Minibinder variants against replication restart protein PriB

Target, PriB: MVTTNRLVLSGTVCKTPVRKVSPSGIPHCQFVLEHRSTQQEAGFSRQTWCRMPIVVSGQQSQALTHSITVGSQLTVEGFISCHQGRNGLNKLVLHAEQIEFIDSGD

Starting binder, 93 residues: NGDSPRARELRKEVAEIFDEVLDNLPPDFYIPPEDMKYLEQFIEDLRKGNSRAVLEKISRTIHYLEDVKEDMKDPEKVKRLIKLAKELKEEMQ

The site lay on the strands of PriB and their adjoining loops. Helix 1 of the binder met target Arg86, the following binder loop lay across the strands, and helices 2 and 3 met target Pro23, with helix 3 continuing along target Val21, Lys20 and Val18. All structures and binding changes were computed, and none was confirmed by measurement. Each round made one mutation in the parent sequence, meaning the best design up to that point.

Round 1. Under Tyr38Trp, the predicted affinity hardly moved, and the parent sequence was kept. Both rings rested against target Pro23 from helix 2, so the larger one apparently found nothing more to hold.

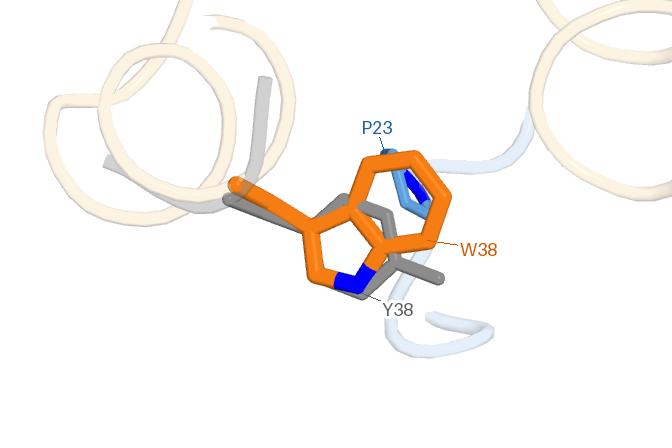
Tyr38Trp beside target Pro23, with the old side chain in gray, the new one in orange and the target in blue. In every panel, a dashed line is a polar contact in that particular model; the discussion ignores those that don't recur across predictions.

Round 2. According to the prediction, Asp28Glu made the binder no better or worse at holding the target, and it was not adopted. This loop residue kept its salt bridge to target Lys15 and its contact with Val32, while trading packing on Lys15 for Pro53. The site seemed to accept either length of acidic side chain.

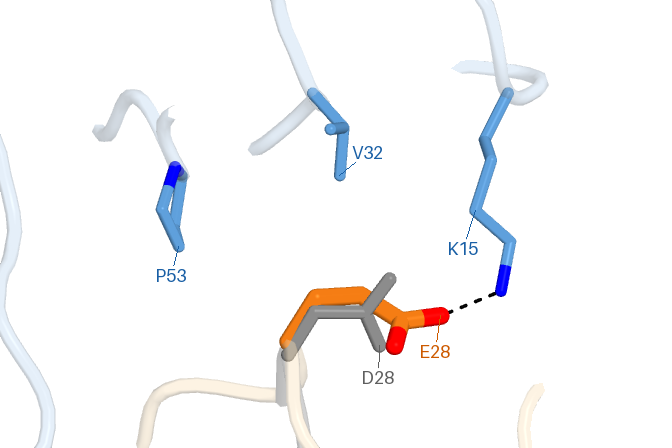
Asp28Glu with target Lys15, Val32 and Pro53.

Round 3. When Tyr30Thr was introduced into the parent sequence, predicted binding was greatly weakened, and tyrosine stayed. From the binder loop, Tyr30 had lain against target Val55, His83, Val93 and His95, with backbone hydrogen bonds to target Lys20 and Gln30. The mutant could not be placed reliably on PriB. Threonine was probably too small to cover the same surface.

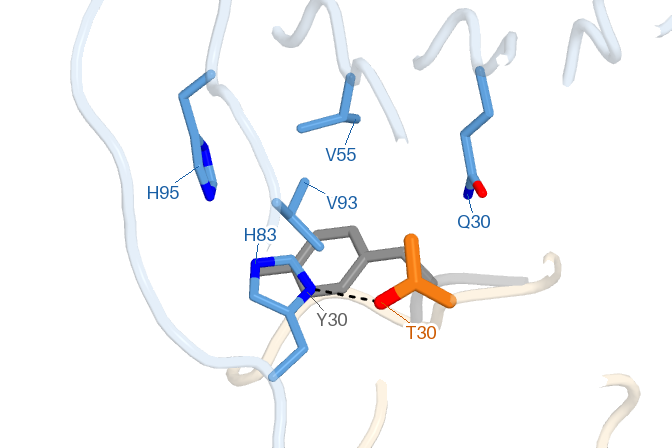
Tyr30Thr with target Gln30, Val55, His83, Val93 and His95.

Round 4. The computed outcome of Tyr30Glu was a far less stable complex, and the mutation was dropped. Again no dependable binding arrangement emerged. Glutamate would bring a charge to the target's valines, but the loss it shared with threonine suggested that the missing aromatic ring was the main problem.

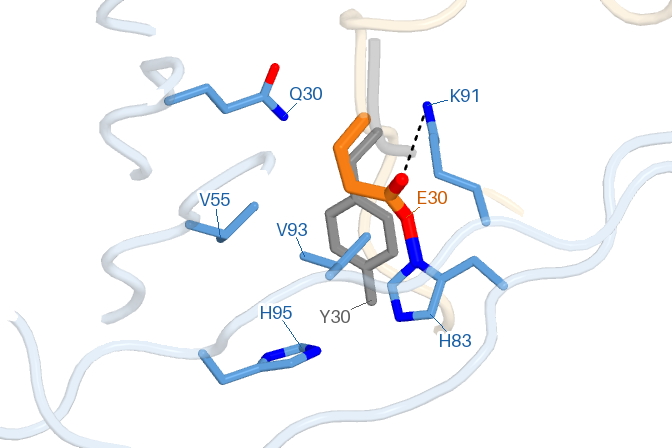
Tyr30Glu with target Gln30, Val55, His83, Lys91, Val93 and His95.

Round 5. Following Arg60Lys, predicted binding was enhanced, and this variant became the parent sequence. Like arginine, lysine reached from helix 3 to touch target Pro23 and hydrogen-bond to its backbone. Nearby, binder Tyr64 gained a hydrogen bond to target Lys20. The slimmer side chain may have let its neighbors settle better, although its own contacts did not explain the gain.

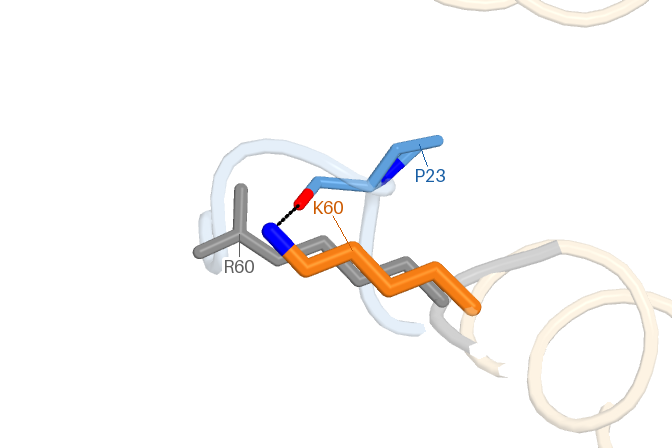
Arg60Lys beside target Pro23.

Round 6. Under Phe29Asp, the predicted affinity moved downward, so phenylalanine was retained. In the parent sequence this loop residue leaned on target Gln30, whereas aspartate formed a salt bridge with target Lys20. The hydrogen bonds from binder Lys60 and Tyr64 both disappeared. The new charge pair apparently could not repay the loss of those bonds and the ring's packing.

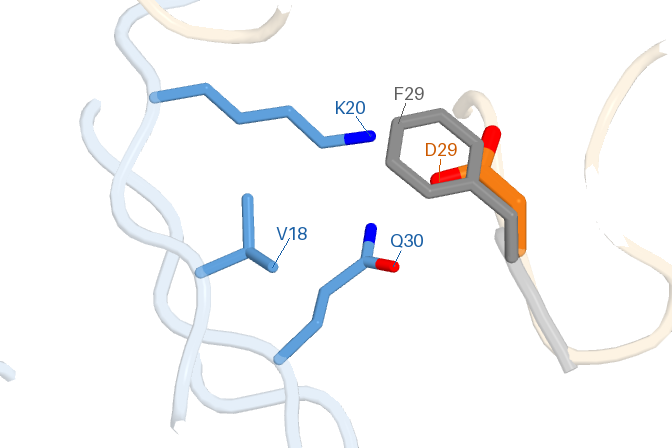
Phe29Asp with target Val18, Lys20 and Gln30.

Round 7. According to the prediction, Phe29Trp made the binder much worse at holding the target, and it was discarded. Tryptophan lay against target Val18 and Lys20 instead of Gln30, and binder Pro27 gained a backbone hydrogen bond to target Lys91. However, binder Lys60 lost its hydrogen bond, and binder Tyr64 lost both its bond and its packing with target Lys20. The bulkier ring may have crowded helix 3.

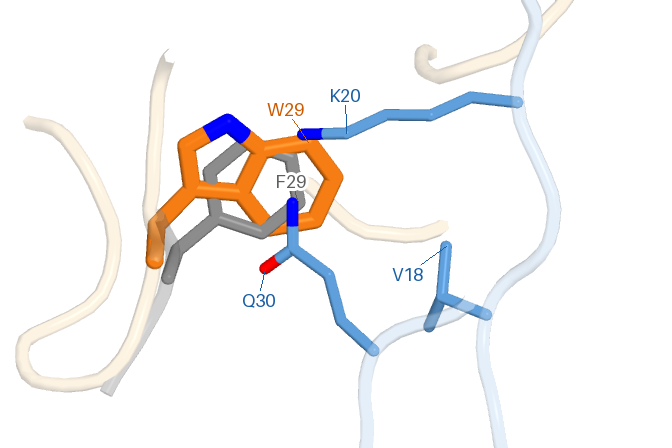
Phe29Trp with target Val18, Lys20 and Gln30.

Round 8. When Asp28Ala was introduced, modelled binding was weakened, and the parent sequence stood. Alanine touched target Pro53 but gave up the packing on target Lys15 and Val32, along with the salt bridge. Since glutamate had been tolerated, an acidic group within reach of that lysine was probably what mattered.

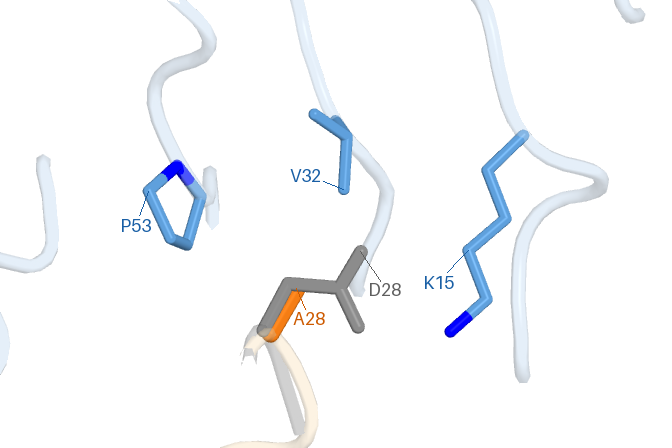
Asp28Ala with target Lys15, Val32 and Pro53.

Round 9. The predicted outcome of Pro32Tyr was a strongly destabilized complex, and proline was kept. It had rested on target His28, but the mutant gave no trustworthy arrangement to compare. Proline restricts the backbone, so its replacement may have loosened the binder loop, or tyrosine may simply have been too large.

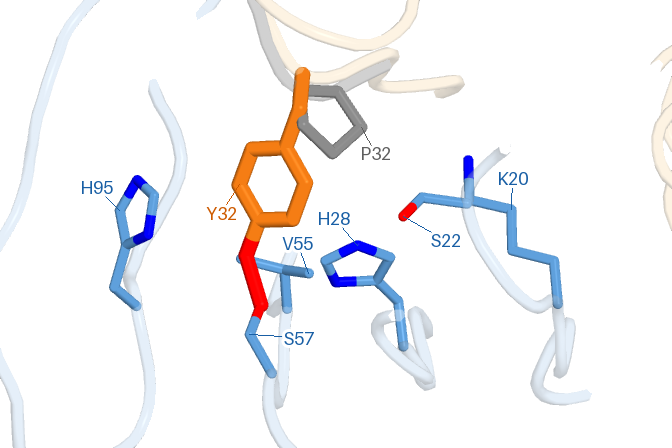
Pro32Tyr with target Lys20, Ser22, His28, Val55, Ser57 and His95.

Round 10. Following Asp71His, computed binding was enhanced, and the mutation joined Lys60 in the parent sequence. On helix 3, aspartate had touched only target Val18, while histidine also reached Thr16. Binder Phe29 gained contact with target Val18, and binder Pro27 a backbone hydrogen bond to target Lys91. A largely neutral ring plausibly suited this uncharged patch better than a carboxylate did.

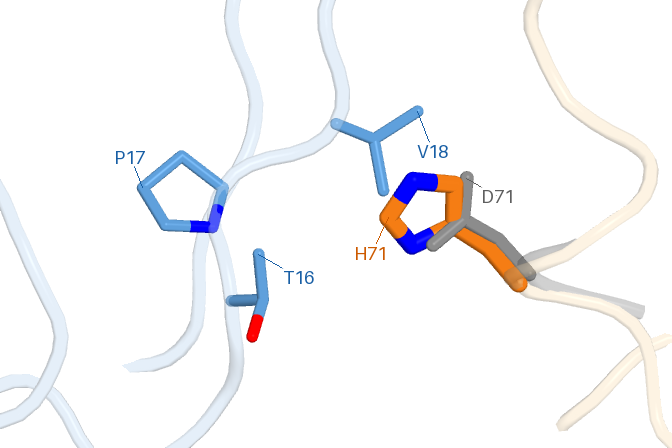
Asp71His with target Thr16, Pro17 and Val18.

Round 11. Under Asp67Leu, the predicted affinity fell, and aspartate stayed. This helix 3 residue had touched target Lys20 and hydrogen-bonded to the backbone of target Val21. Leucine packed against both but could not make that bond, probably leaving a backbone group without a partner. A backbone hydrogen bond regained between binder Tyr30 and target Gln30 did not compensate.

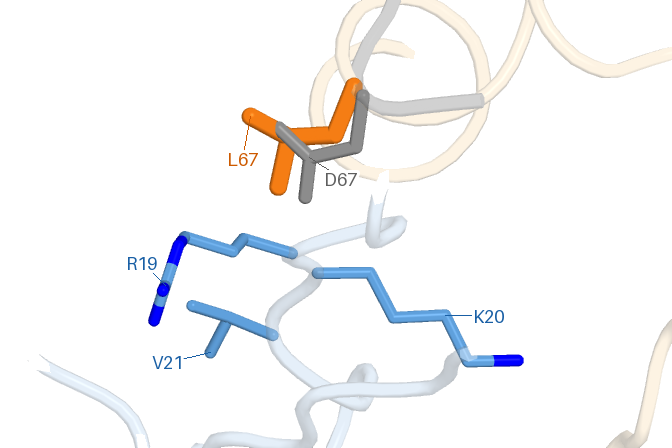
Asp67Leu with target Arg19, Lys20 and Val21.

Round 12. The prediction was that His71Ile made the binder worse at holding the target, so histidine remained. Isoleucine kept contact with target Val18 but not Thr16. Binder Phe29 shifted from target Val18 to Lys20, and binder Tyr30 regained its backbone bond to target Gln30. Hydrophobicity alone seemed insufficient here, and histidine's flat shape may have fitted better.

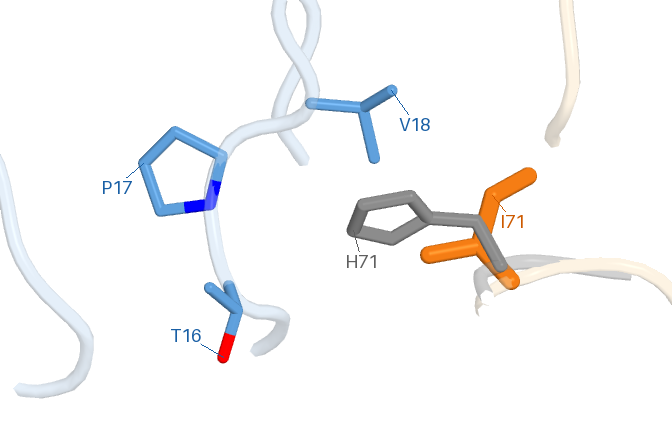
His71Ile with target Thr16, Pro17 and Val18.

Round 13. When Phe29Val was introduced, predicted binding was weakened, and the mutation was set aside. Phenylalanine had packed against target Val18 and Gln30, whereas valine only grazed target Gln30, His83 and Lys91. The backbone bond to Lys91 passed from binder Pro27 to Pro26, and binder Tyr30 gained packing and a backbone bond with target Gln30. Valine was probably too short to fill the space.

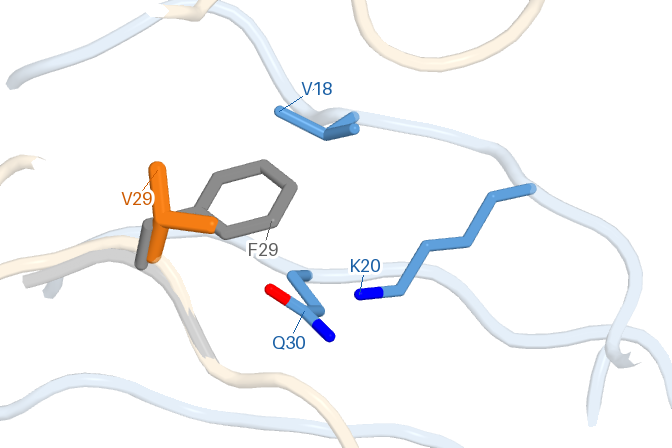
Phe29Val with target Val18, Lys20 and Gln30.

Round 14. The computed outcome of Tyr38Phe was a complex of about the same stability, leaving the parent sequence as it was. Contact with target Pro23 persisted, suggesting that the tyrosine hydroxyl contributed little.

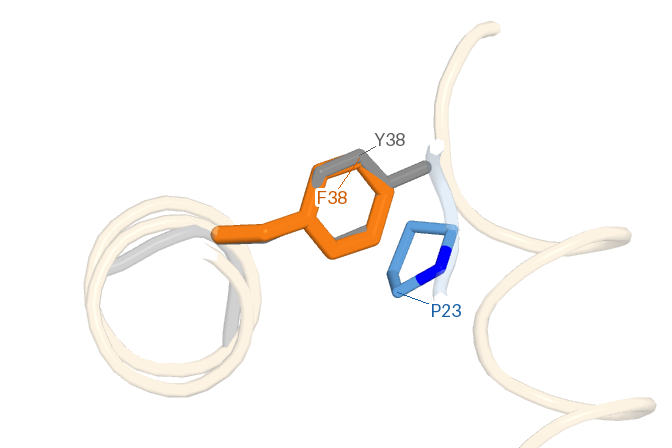
Tyr38Phe beside target Pro23.

Round 15. Following Asp19Tyr, predicted binding was reduced, and aspartate was retained. From helix 1 it had held target Arg86 through a salt bridge and a backbone hydrogen bond. Tyrosine merely lay against the arginine, apparently a poor substitute for pairing with its charge.

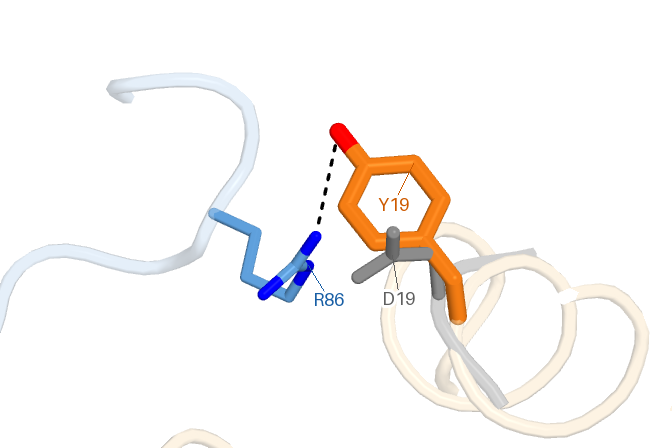
Asp19Tyr beside target Arg86.

Round 16. Under Leu39Phe, the predicted affinity moved upward, and the mutation entered the parent sequence. Leucine, on helix 2, had made no consistent target contact, while phenylalanine reached target Pro23. Binder Tyr30 regained its backbone bond to target Gln30, although binder Pro32 left target His28 and binder Tyr64 left target Ser22 and Pro23. Aromatic rings pack well on proline, which may have outweighed those losses.

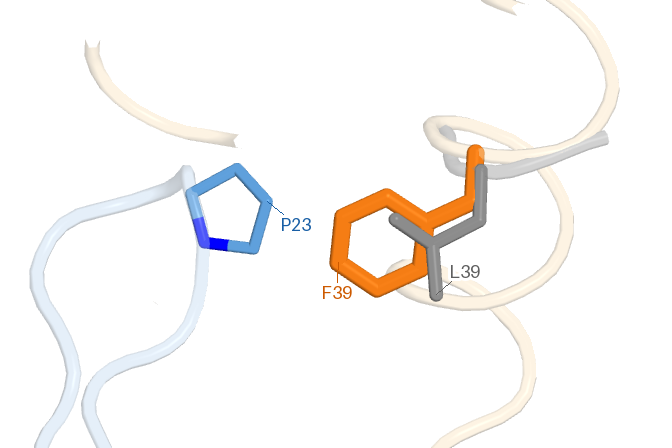
Leu39Phe beside target Pro23.

Round 17. According to the prediction, Tyr38Leu made the binder worse at holding the target, and tyrosine was kept. Leucine still touched target Pro23, but binder Lys60 lost its hydrogen bond to that residue's backbone. With tryptophan and phenylalanine tolerated earlier, this pointed to a preference for an aromatic ring.

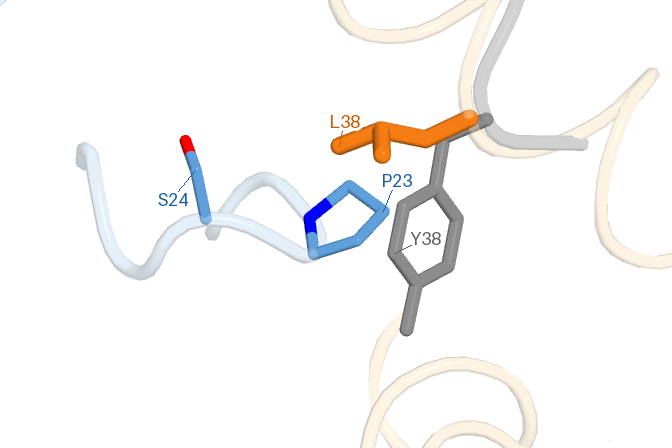
Tyr38Leu with target Pro23 and Ser24.

The best design of the series carried Leu39Phe, Arg60Lys and Asp71His. It was predicted to bind far better than the starting binder, and its interface was modelled with confidence.

Final binder: NGDSPRARELRKEVAEIFDEVLDNLPPDFYIPPEDMKYFEQFIEDLRKGNSRAVLEKISKTIHYLEDVKEHMKDPEKVKRLIKLAKELKEEMQ

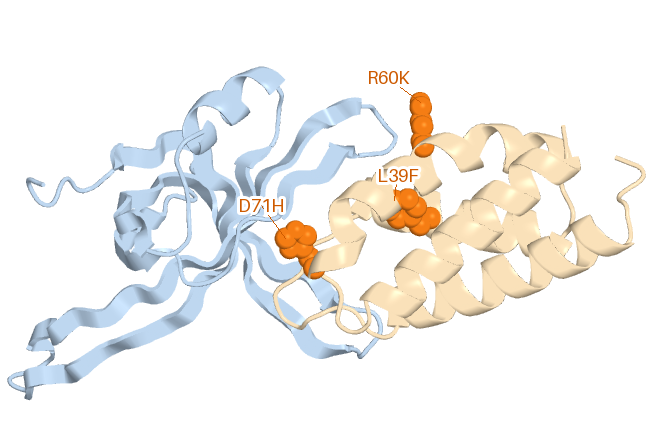
The final complex, with PriB in pale blue, the binder in pale orange and the side chains that differed from the start as orange spheres.

In the binder loop, the predictions favored an acidic residue at position 28 facing target Lys15, phenylalanine at 29 near target Val18, tyrosine at 30 over the target's valines and histidines, and proline at 32. Around target Pro23, they favored an aromatic ring at binder position 38, phenylalanine at 39 and lysine at 60. They also favored binder Asp19 against target Arg86, binder Asp67 against the backbone of target Val21, and binder His71 beside target Val18.

The changes most to be avoided were in the binder loop, where removing the ring at 30, enlarging the ring at 29 or putting tyrosine at 32 brought the largest predicted losses. The predictions also disfavored small side chains at 29, aliphatic replacements for the rings at 38 and 71, and trading the polar bonds at 19, 28 or 67 for packing alone.